# Shaping a nanobody against a Flavobacteriales HMA domain

The surface covered by the binder combines a hydrophobic patch, running from a short helix onto neighbouring strands, with a rim of acidic loops. It belongs to an HMA domain-containing protein from Flavobacteriales, and the binder is a 122-residue nanobody. Every structure and binding outcome here comes from a prediction of the interface, untested by experiment.

Target sequence: METDFNNILIFGTNIKTENDKMIISKVLNSNPEIEQWNIDLEDIDSVLRIESRTLNASQIIKMITEQDFKCSELTE

Starting nanobody: EVQLQASGGGFVQPGGSLRLSCAASGSISSYYFWGWFRQAPGKEREFVSAIYRGSGGTSYYADSVKGRFTISRDNSKNTVYLQMNSLRAEDTATYYCAPIIFRDFRPPEAYWGQGTQVTVSS

Here is the predicted structure of the unmutated complex.
Amino acid sequence: METDFNNILIFGTNIKTENDKMIISKVLNSNPEIEQWNIDLEDIDSVLRIESRTLNASQIIKMITEQDFKCSELTE
Amino acid sequence: EVQLQASGGGFVQPGGSLRLSCAASGSISSYYFWGWFRQAPGKEREFVSAIYRGSGGTSYYADSVKGRFTISRDNSKNTVYLQMNSLRAEDTATYYCAPIIFRDFRPPEAYWGQGTQVTVSS
């Protein structure tokens, strides 16, 4: 399914393992304002991609850091 | 410095198809998305499609091309493609590829290059 690219947020994280991804997936899947997400465990930056029409970067960063992971927005 | 070269344009009748290619030379590791943009005479440059460069890559499309265009990539060739089907007169434009800077959806000016002309006319 194709989506509006304007709604994409990307972040660098320290999420490294499938178990780490499972922890984060419980948080992200529970939020109905997140339409889609993915964590690229193969990228050195462990890139988290969030698709949302309503959430902003600060809200996503809070969700991730509350689970004791690092998270910062990739803007360039 | 990265150079992106778009190619594959041409003249086609409505309903036809074209496949555009965009080959990158150099490193674009600081950019996470590659995009296609287009500009018709007298109009502003507009977003067409984007693809995430890494694993689990997701593709994105402007509403005006959704269902007709497909973006893809070949990482071994450092190349991005745009398959354009069911072409219409309003798709006539110069098409550009570029890495994408978030928040303003503008690549750095140096990446726009020459583009490739697509003309759809009966």
């Amino acid at each position: 399914m194709e989506t509006d690219f304007n709604n994409i947020l990307i972040f660098g994280t320290n999420i490294k393992t499938e178990n780490d991804k499972m922890i984060i997936s419980k948080v992200l899947n529970s939020n109905p304002e997140i339409e889609q997400w993915n964590i690229d465990l193969e990228d050195i930056d462990s890139v988290l991609r969030i698709e949302s029409r309503t959430l902003n970067a600060s809200q996503i960063i809070k969700m991730i850091t509350e689970q004791d992971f690092k998270c910062s927005e990739l803007t360039e | 410095e990265v150079q992106l070269q778009a190619s594959g344009g041409g003249f086609v009748q409505p309903g036809g198809s074209l496949r555009l290619s965009c080959a990158a030379s150099g490193s674009i590791s600081s950019y996470y998305f590659w995009g296609w943009f287009r500009q018709a005479p007298g109009k502003e440059r507009e977003f067409v499609s984007a693809i995430y460069r890494g694993s689990g890559g997701t593709s994105y499309y402007a509403d005006s091309v959704k269902g007709r265009f497909t973006i893809s990539r070949d990482n071994s060739k450092n190349t991005v493609y745009l398959q354009m089907n069911s072409l219409r007169a309003e798709d006539t434009a110069t098409y550009y590829c570029a890495p994408i800077i978030f928040r303003d959806f503008r690549p750095p000016e140096a990446y726009w290059g020459q583009g490739t002309q697509v003309t759809v006319s009966s």

Residues are numbered sequentially along each chain, without an antibody numbering scheme. At the outset, the binder's Phe33, Phe47, Ala50, Tyr60 and Ile100 surround target Phe5, while its Tyr32 and Phe102 rest on target Ile10. Its CDR2 loop meets target Asp40, Asp43 and Arg49. Each round applies swaps to the current lead, the best design so far, and is judged against it.

## Round 1

Swapping tyrosine 32 to phenylalanine and tyrosine 52 to leucine is predicted to diminish binding. In the lead, binder Tyr32 lies against target Ile10, Val47 and Leu74 and hydrogen-bonds to Asp45, while binder Tyr52 bonds to target Asp40. Both replacements lack a hydroxyl, which may matter beside these carboxylates. The variant has no reliable placement to confirm this and is dropped.

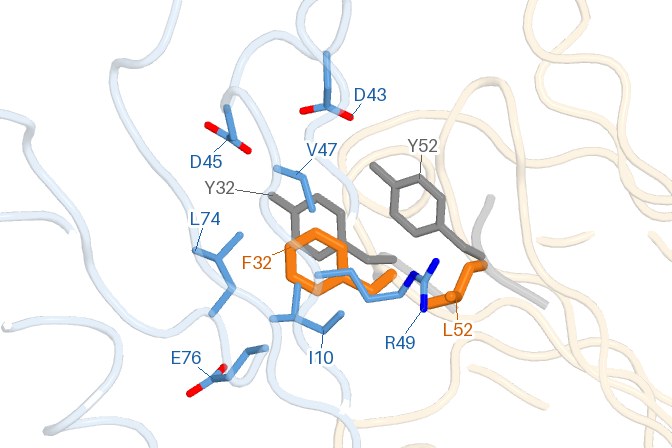
Tyrosine 32 to phenylalanine and tyrosine 52 to leucine near target Ile10, Asp45 and Val47, with old side chains gray, new ones orange and target residues blue. Each close-up shows one of several predicted models, with close polar atoms joined by dashes; the text goes by what most predictions agree on, which may be fewer bonds.

## Round 2

Tyrosine 32 to histidine, alanine 50 to aspartate and phenylalanine 105 to asparagine are together expected to hurt. Binder Ala50 touches target Phe5 and binder Phe105 touches target Asn6 in the lead; the variant's contacts are uncertain. A charge against the Phe5 ring is one plausible cost, and the lead stands.

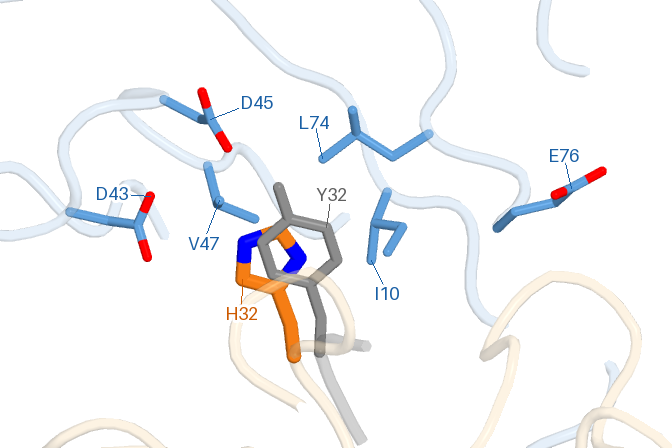
Tyrosine 32 to histidine, with target Ile10, Asp45, Val47 and Leu74.

## Round 3

With alanine 50 to lysine and phenylalanine 102 to valine, the nanobody is less likely to bind, by the model. No dependable pose emerges. Lysine may crowd target Phe5, and valine may be too short to cover target Ile10 and Thr75 as binder Phe102 does. Neither swap is kept.

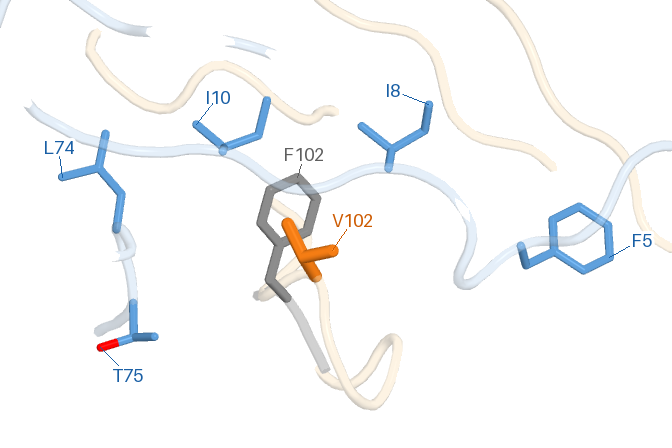
Phenylalanine 102 to valine, with target Phe5, Ile10 and Thr75.

## Round 4

Arginine 103 to lysine, phenylalanine 105 to tyrosine and proline 108 to valine are predicted to boost binding greatly, and the variant becomes the current lead. Where binder Phe105 lay against target Asn6, Tyr105 now nestles among target Phe11, Ala57, Ile61 and Glu73, and its backbone hydrogen-bonds to that of target Ile10. Binder residue 103 leaves target Thr75 and only grazes Glu73, while residue 108 makes no lasting contact before or after.

In CDR2, binder Ser55 shifts its hydrogen bond from target Asp40 to Glu42, and binder Thr58 loses its bond to target Arg49. The gain probably reflects a repositioned CDR3 that buries a ring and pairs with a strand, though any of the three swaps could contribute.

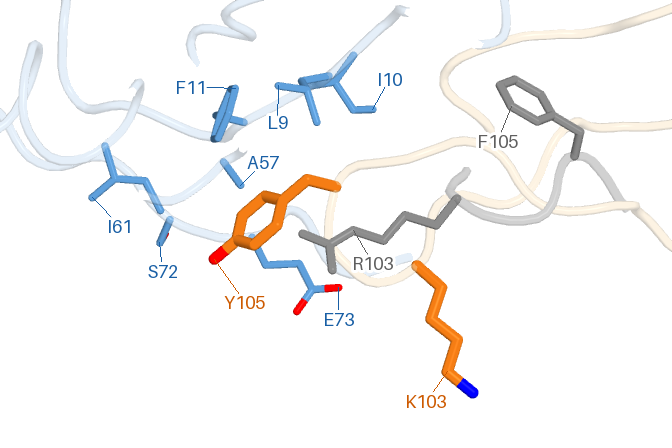
Phenylalanine 105 to tyrosine and arginine 103 to lysine, overlaid near target Ile10, Phe11, Ala57, Ile61 and Glu73.

## Round 5

Phenylalanine 33 to asparagine, arginine 53 to lysine and proline 107 to asparagine are predicted to be severely damaging. In the lead, binder Phe33 and Pro107 press on target Phe5, and binder Arg53 forms salt bridges with target Asp43 and Asp45. Asparagines should cover a ring poorly, and lysine may span the acids less well. The variant cannot be placed reliably and is discarded.

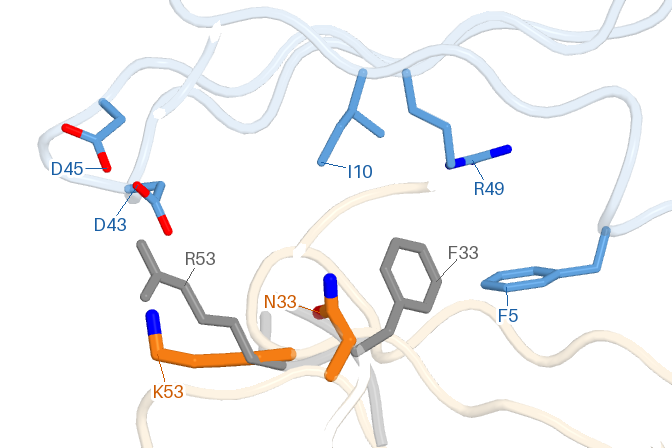
Arginine 53 to lysine and phenylalanine 33 to asparagine, with target Phe5, Asp43 and Asp45.

## Round 6

Changing glycine 54 to serine, serine 55 to aspartate and phenylalanine 102 to tyrosine is predicted to destabilize the complex markedly. Binder Gly54 brushes target Asp40 and binder Ser55 bonds to target Glu42, so an aspartate here could be repelled. Tyrosine also adds a polar group where binder Phe102 meets target Phe5 and Ile10. With the pose unresolved, these remain inferences, and the lead is retained.

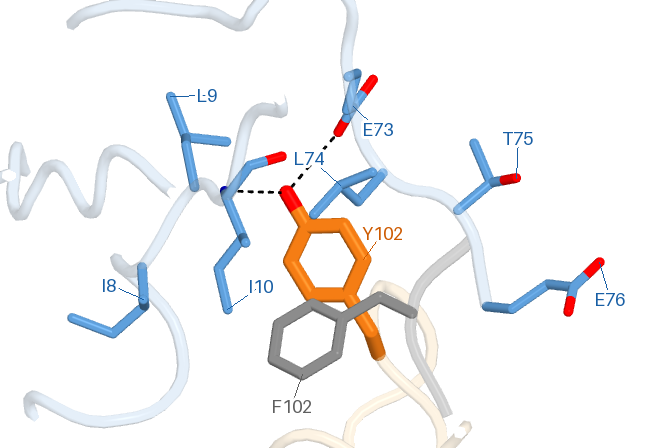
Phenylalanine 102 to tyrosine, with target Ile8, Ile10 and Leu74.

## Round 7

Tyrosine 32 to serine, phenylalanine 102 to tyrosine and aspartate 104 to phenylalanine are expected to hurt badly. Serine is probably too small to replace binder Tyr32, which covers target Ile10, Val47 and Leu74 and bonds to Asp45 and the Thr75 backbone. The other swaps alter the binder's contact with target Ile10 and a residue whose backbone bonds to target Glu73. No trustworthy pose separates these effects, and none of the swaps is kept.

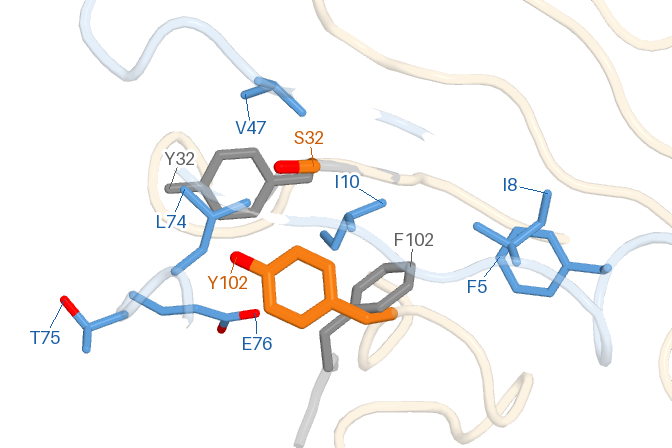
Phenylalanine 102 to tyrosine and tyrosine 32 to serine, with target Ile10, Val47 and Leu74.

## Round 8

Lysine 103 to threonine with arginine 106 to methionine is predicted to diminish binding sharply. Binder Arg106 lies along target Leu9 and hydrogen-bonds to the backbone of Leu55, whereas Met106 holds no lasting contact. Binder Thr103 trades a marginal touch on target Glu73 for Thr75, and binder Tyr32 gains target Glu76. These additions apparently cannot offset the lost arginine, whose side chain offers both a hydrocarbon stem and hydrogen-bond donors. The lead stays.

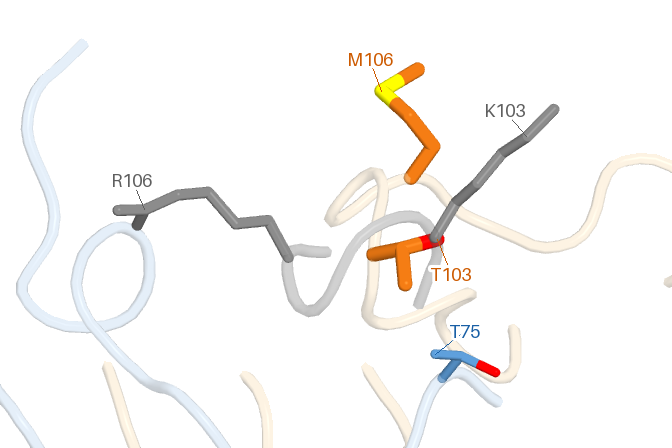
Arginine 106 to methionine and lysine 103 to threonine, overlaid near target Thr75.

## Round 9

After tyrosine 31 to proline and tyrosine 105 to leucine, the design is far less likely to bind, by the model. Binder residue 31 has no stable contact in either form. Binder Leu105 moves to target Phe5, giving up the site by Phe11 and Ile61 and the backbone bond to Ile10. Binder Thr58 regains target Arg49 and binder Tyr32 settles against target Asp45, but the displaced CDR3 probably costs more. The variant is set aside.

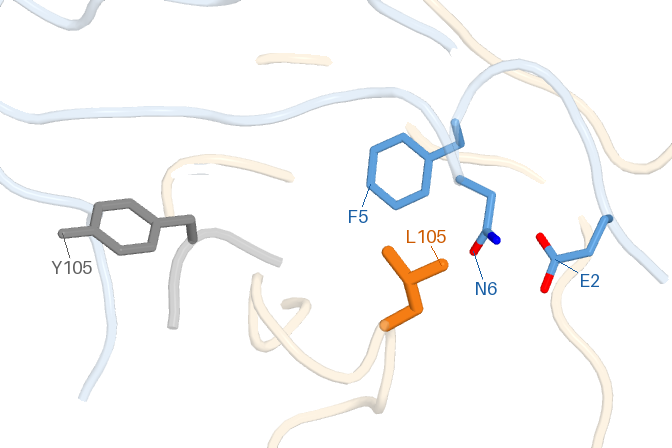
Tyrosine 105 to leucine, overlaid near target Glu2, Phe5 and Asn6.

## Round 10

Isoleucine 101 to valine and aspartate 104 to asparagine are predicted to be tolerated, leaving binding about level and the lead in place. Binder Val101 just reaches target Glu76, where Ile101 had no stable contact. Binder Asn104 keeps the backbone bond to target Glu73 and removes a like-charge pairing with it, which suggests that this repulsion costs little.

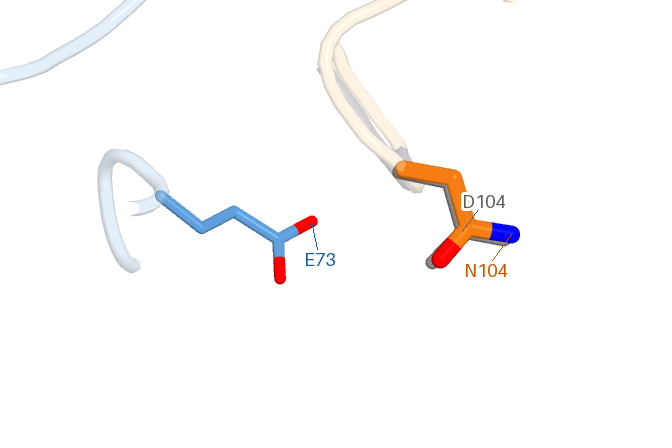
Aspartate 104 to asparagine, with target Glu73.

## Round 11

Glycine 54 to proline, isoleucine 100 to phenylalanine and aspartate 104 to tyrosine are predicted to destabilize the complex severely. Proline could distort CDR2 beside target Asp40, phenylalanine could overfill the space binder Ile100 occupies against target Phe5, and tyrosine adds bulk by target Glu73. The variant's placement is too uncertain to say which, and it is dropped.

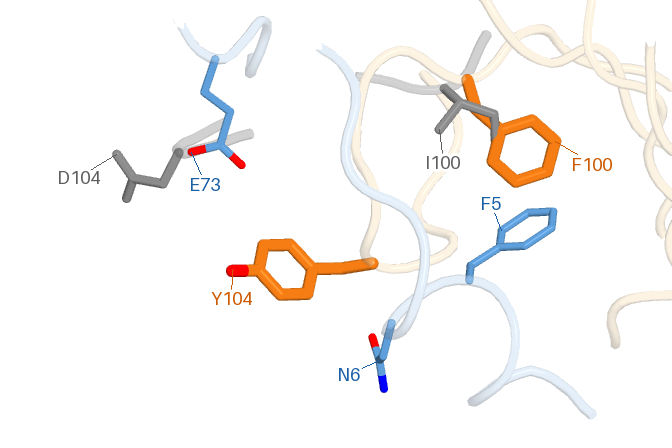
Isoleucine 100 to phenylalanine and aspartate 104 to tyrosine, with target Phe5, Asn6 and Glu73.

## Round 12

Tyrosine 32 to phenylalanine, phenylalanine 33 to tyrosine and isoleucine 100 to valine are predicted to be highly damaging. Although conservative, they remove the hydroxyl that can bond to target Asp45, add another near target Phe5, and shorten a side chain resting on that ring. No credible pose results, hinting at a closely fitted core. The lead is unchanged.

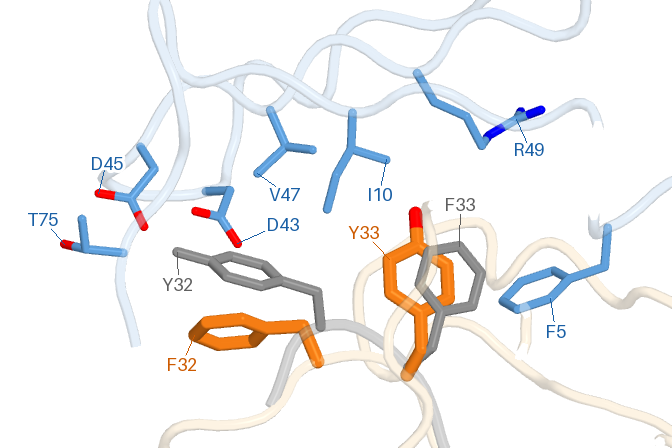
Tyrosine 32 to phenylalanine and phenylalanine 33 to tyrosine, with target Phe5, Ile10 and Asp45.

## Round 13

Glycine 56 to serine and glutamate 109 to tyrosine are expected to help, and both pass into the current lead. Binder Glu109 had no lasting contact, but Tyr109 leans on target Phe5 and hydrogen-bonds to Asn6. Binder Tyr60 also picks up packing and a hydrogen bond with target Glu51, while residue 56 remains unengaged. Further burial of target Phe5 is a reasonable explanation, although neither swap is tested alone.

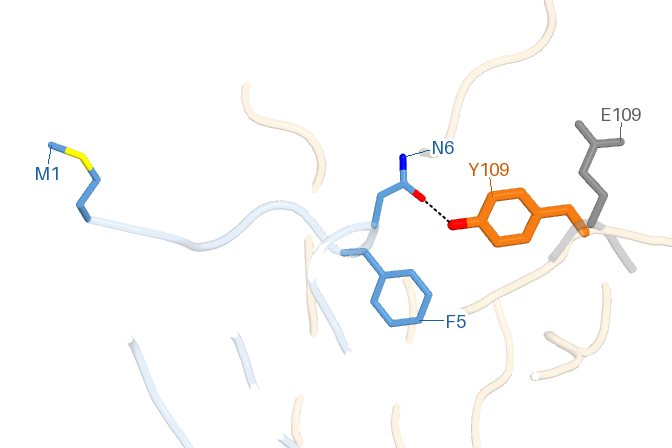
Glutamate 109 to tyrosine, with target Met1, Phe5 and Asn6.

## Round 14

Tyrosine 32 to methionine, phenylalanine 33 to leucine and tyrosine 105 to aspartate are predicted to diminish binding steeply. The binder gives up the rings that cover target Ile10, Phe5 and the site by Phe11. Aspartate seems especially ill suited to that largely hydrophobic site, bordered by target Glu73. The variant finds no convincing pose and is not kept.

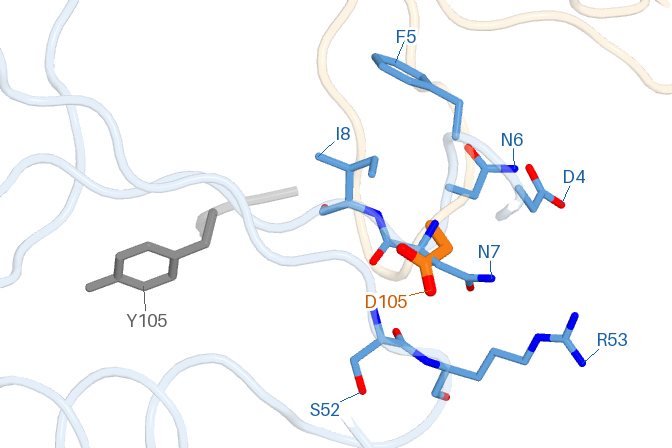
Tyrosine 105 to aspartate, overlaid near target Asp4, Phe5, Asn6 and Ile8.

## Round 15

Phenylalanine 33 to tryptophan and phenylalanine 102 to aspartate leave the nanobody much less likely to bind, by the model. In the lead, these binder rings meet target Phe5 and Ile10 respectively. Tryptophan may be too large, and aspartate would set a charge against a hydrophobic side chain. The new contacts cannot be established, and the lead holds.

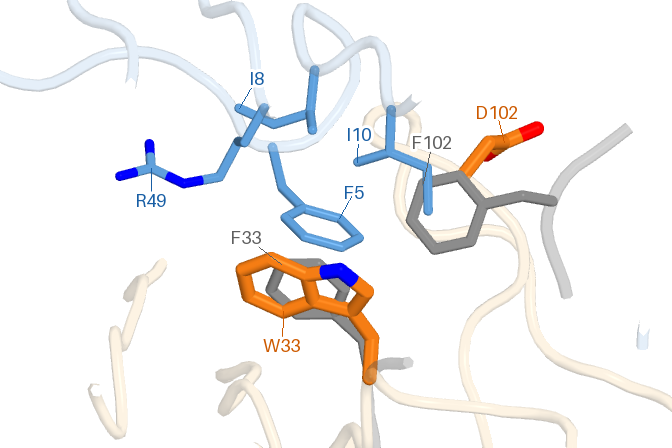
Phenylalanine 102 to aspartate and phenylalanine 33 to tryptophan, with target Phe5, Ile8 and Ile10.

## Round 16

Tryptophan 34 to methionine with tyrosine 109 to phenylalanine is predicted to be advantageous, giving a new current lead. Binder Phe109 stays on target Phe5 but loses the hydrogen bond to Asn6, so that bond appears dispensable. Binder Phe47 gains contact with target Thr3. Residue 34 of the binder has no stable target contact either way, and the contacts alone do not explain the gain.

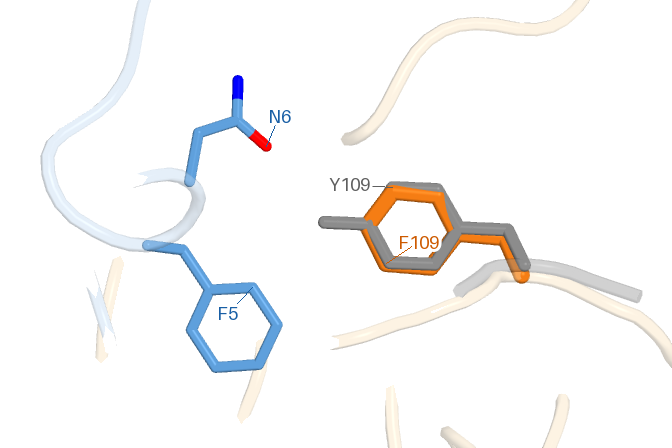
Tyrosine 109 to phenylalanine, with target Phe5 and Asn6.

## Round 17

Tyrosine 32 to tryptophan and tyrosine 105 to phenylalanine are expected to hurt. Binder Phe105 preserves the tyrosine's packing and its backbone bond to target Ile10, and adds Ser72. Binder Trp32 still covers target Ile10, Val47 and Leu74 and adds Glu76, but loses the hydrogen bond to Asp45. That loss is the likelier cause, though the swaps are not separated. Neither is carried forward.

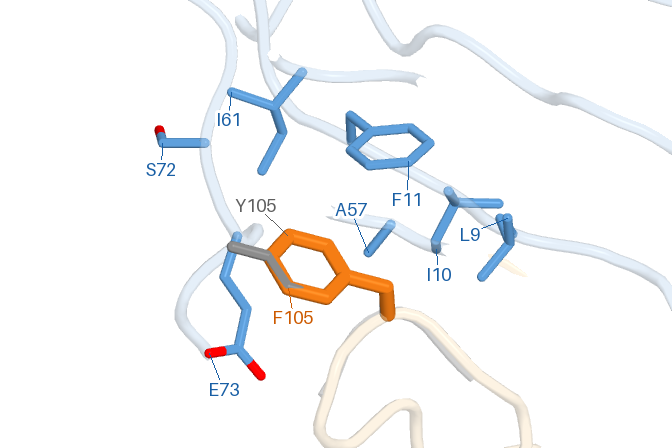
Tyrosine 105 to phenylalanine, with target Ile10, Phe11, Ala57, Ile61 and Glu73.

## The resulting design

The best design overall is the lead from round 16. It differs from the start by Met34, Ser56, Lys103, Tyr105, Val108 and Phe109. Its interface is modelled with confidence, and it is predicted to bind far better than the starting nanobody.

Final nanobody: EVQLQASGGGFVQPGGSLRLSCAASGSISSYYFMGWFRQAPGKEREFVSAIYRGSSGTSYYADSVKGRFTISRDNSKNTVYLQMNSLRAEDTATYYCAPIIFKDYRPVFAYWGQGTQVTVSS

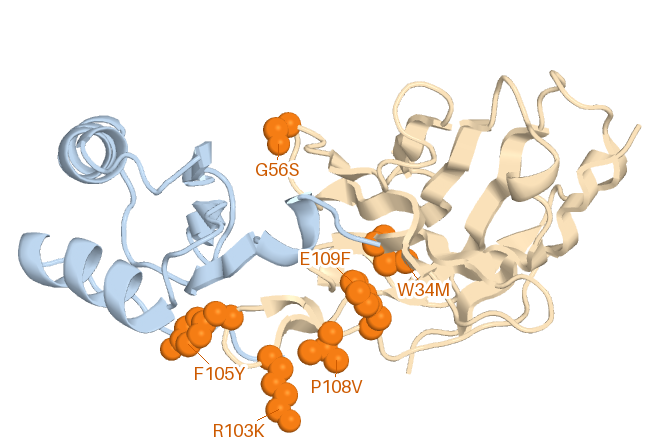
The whole final complex, with the target pale blue, the binder pale orange and side chains that differ from the start as orange spheres.

## What this target wants from a binder

The predictions favor a snug hydrophobic enclosure for target Phe5, built from binder Phe33, Phe47, Ala50, Tyr60, Ile100, Pro107 and a ring at 109. On target Ile10, they favor phenylalanine at binder position 102 and tyrosine at 32, which combines packing with a hydroxyl for target Asp45. CDR3 fares best with an aromatic residue at 105, lodged by target Phe11, Ala57 and Ile61 and backbone-paired with Ile10, followed by an arginine that reaches the backbone of target Asn6 and Leu55.

On the acidic rim, the favored partners are donors and positive charge: binder Tyr52 for target Asp40, Arg53 for Asp43 and Asp45, and Ser55 for Glu42. Binder positions 101 and 104 appear to accept conservative swaps. The predictions disfavor charged, polar or resized side chains in the hydrophobic core, added acid in CDR2, and replacement of binder Tyr32 or Arg106. Because every swap comes with others, these preferences are firmer as a pattern than at any single position.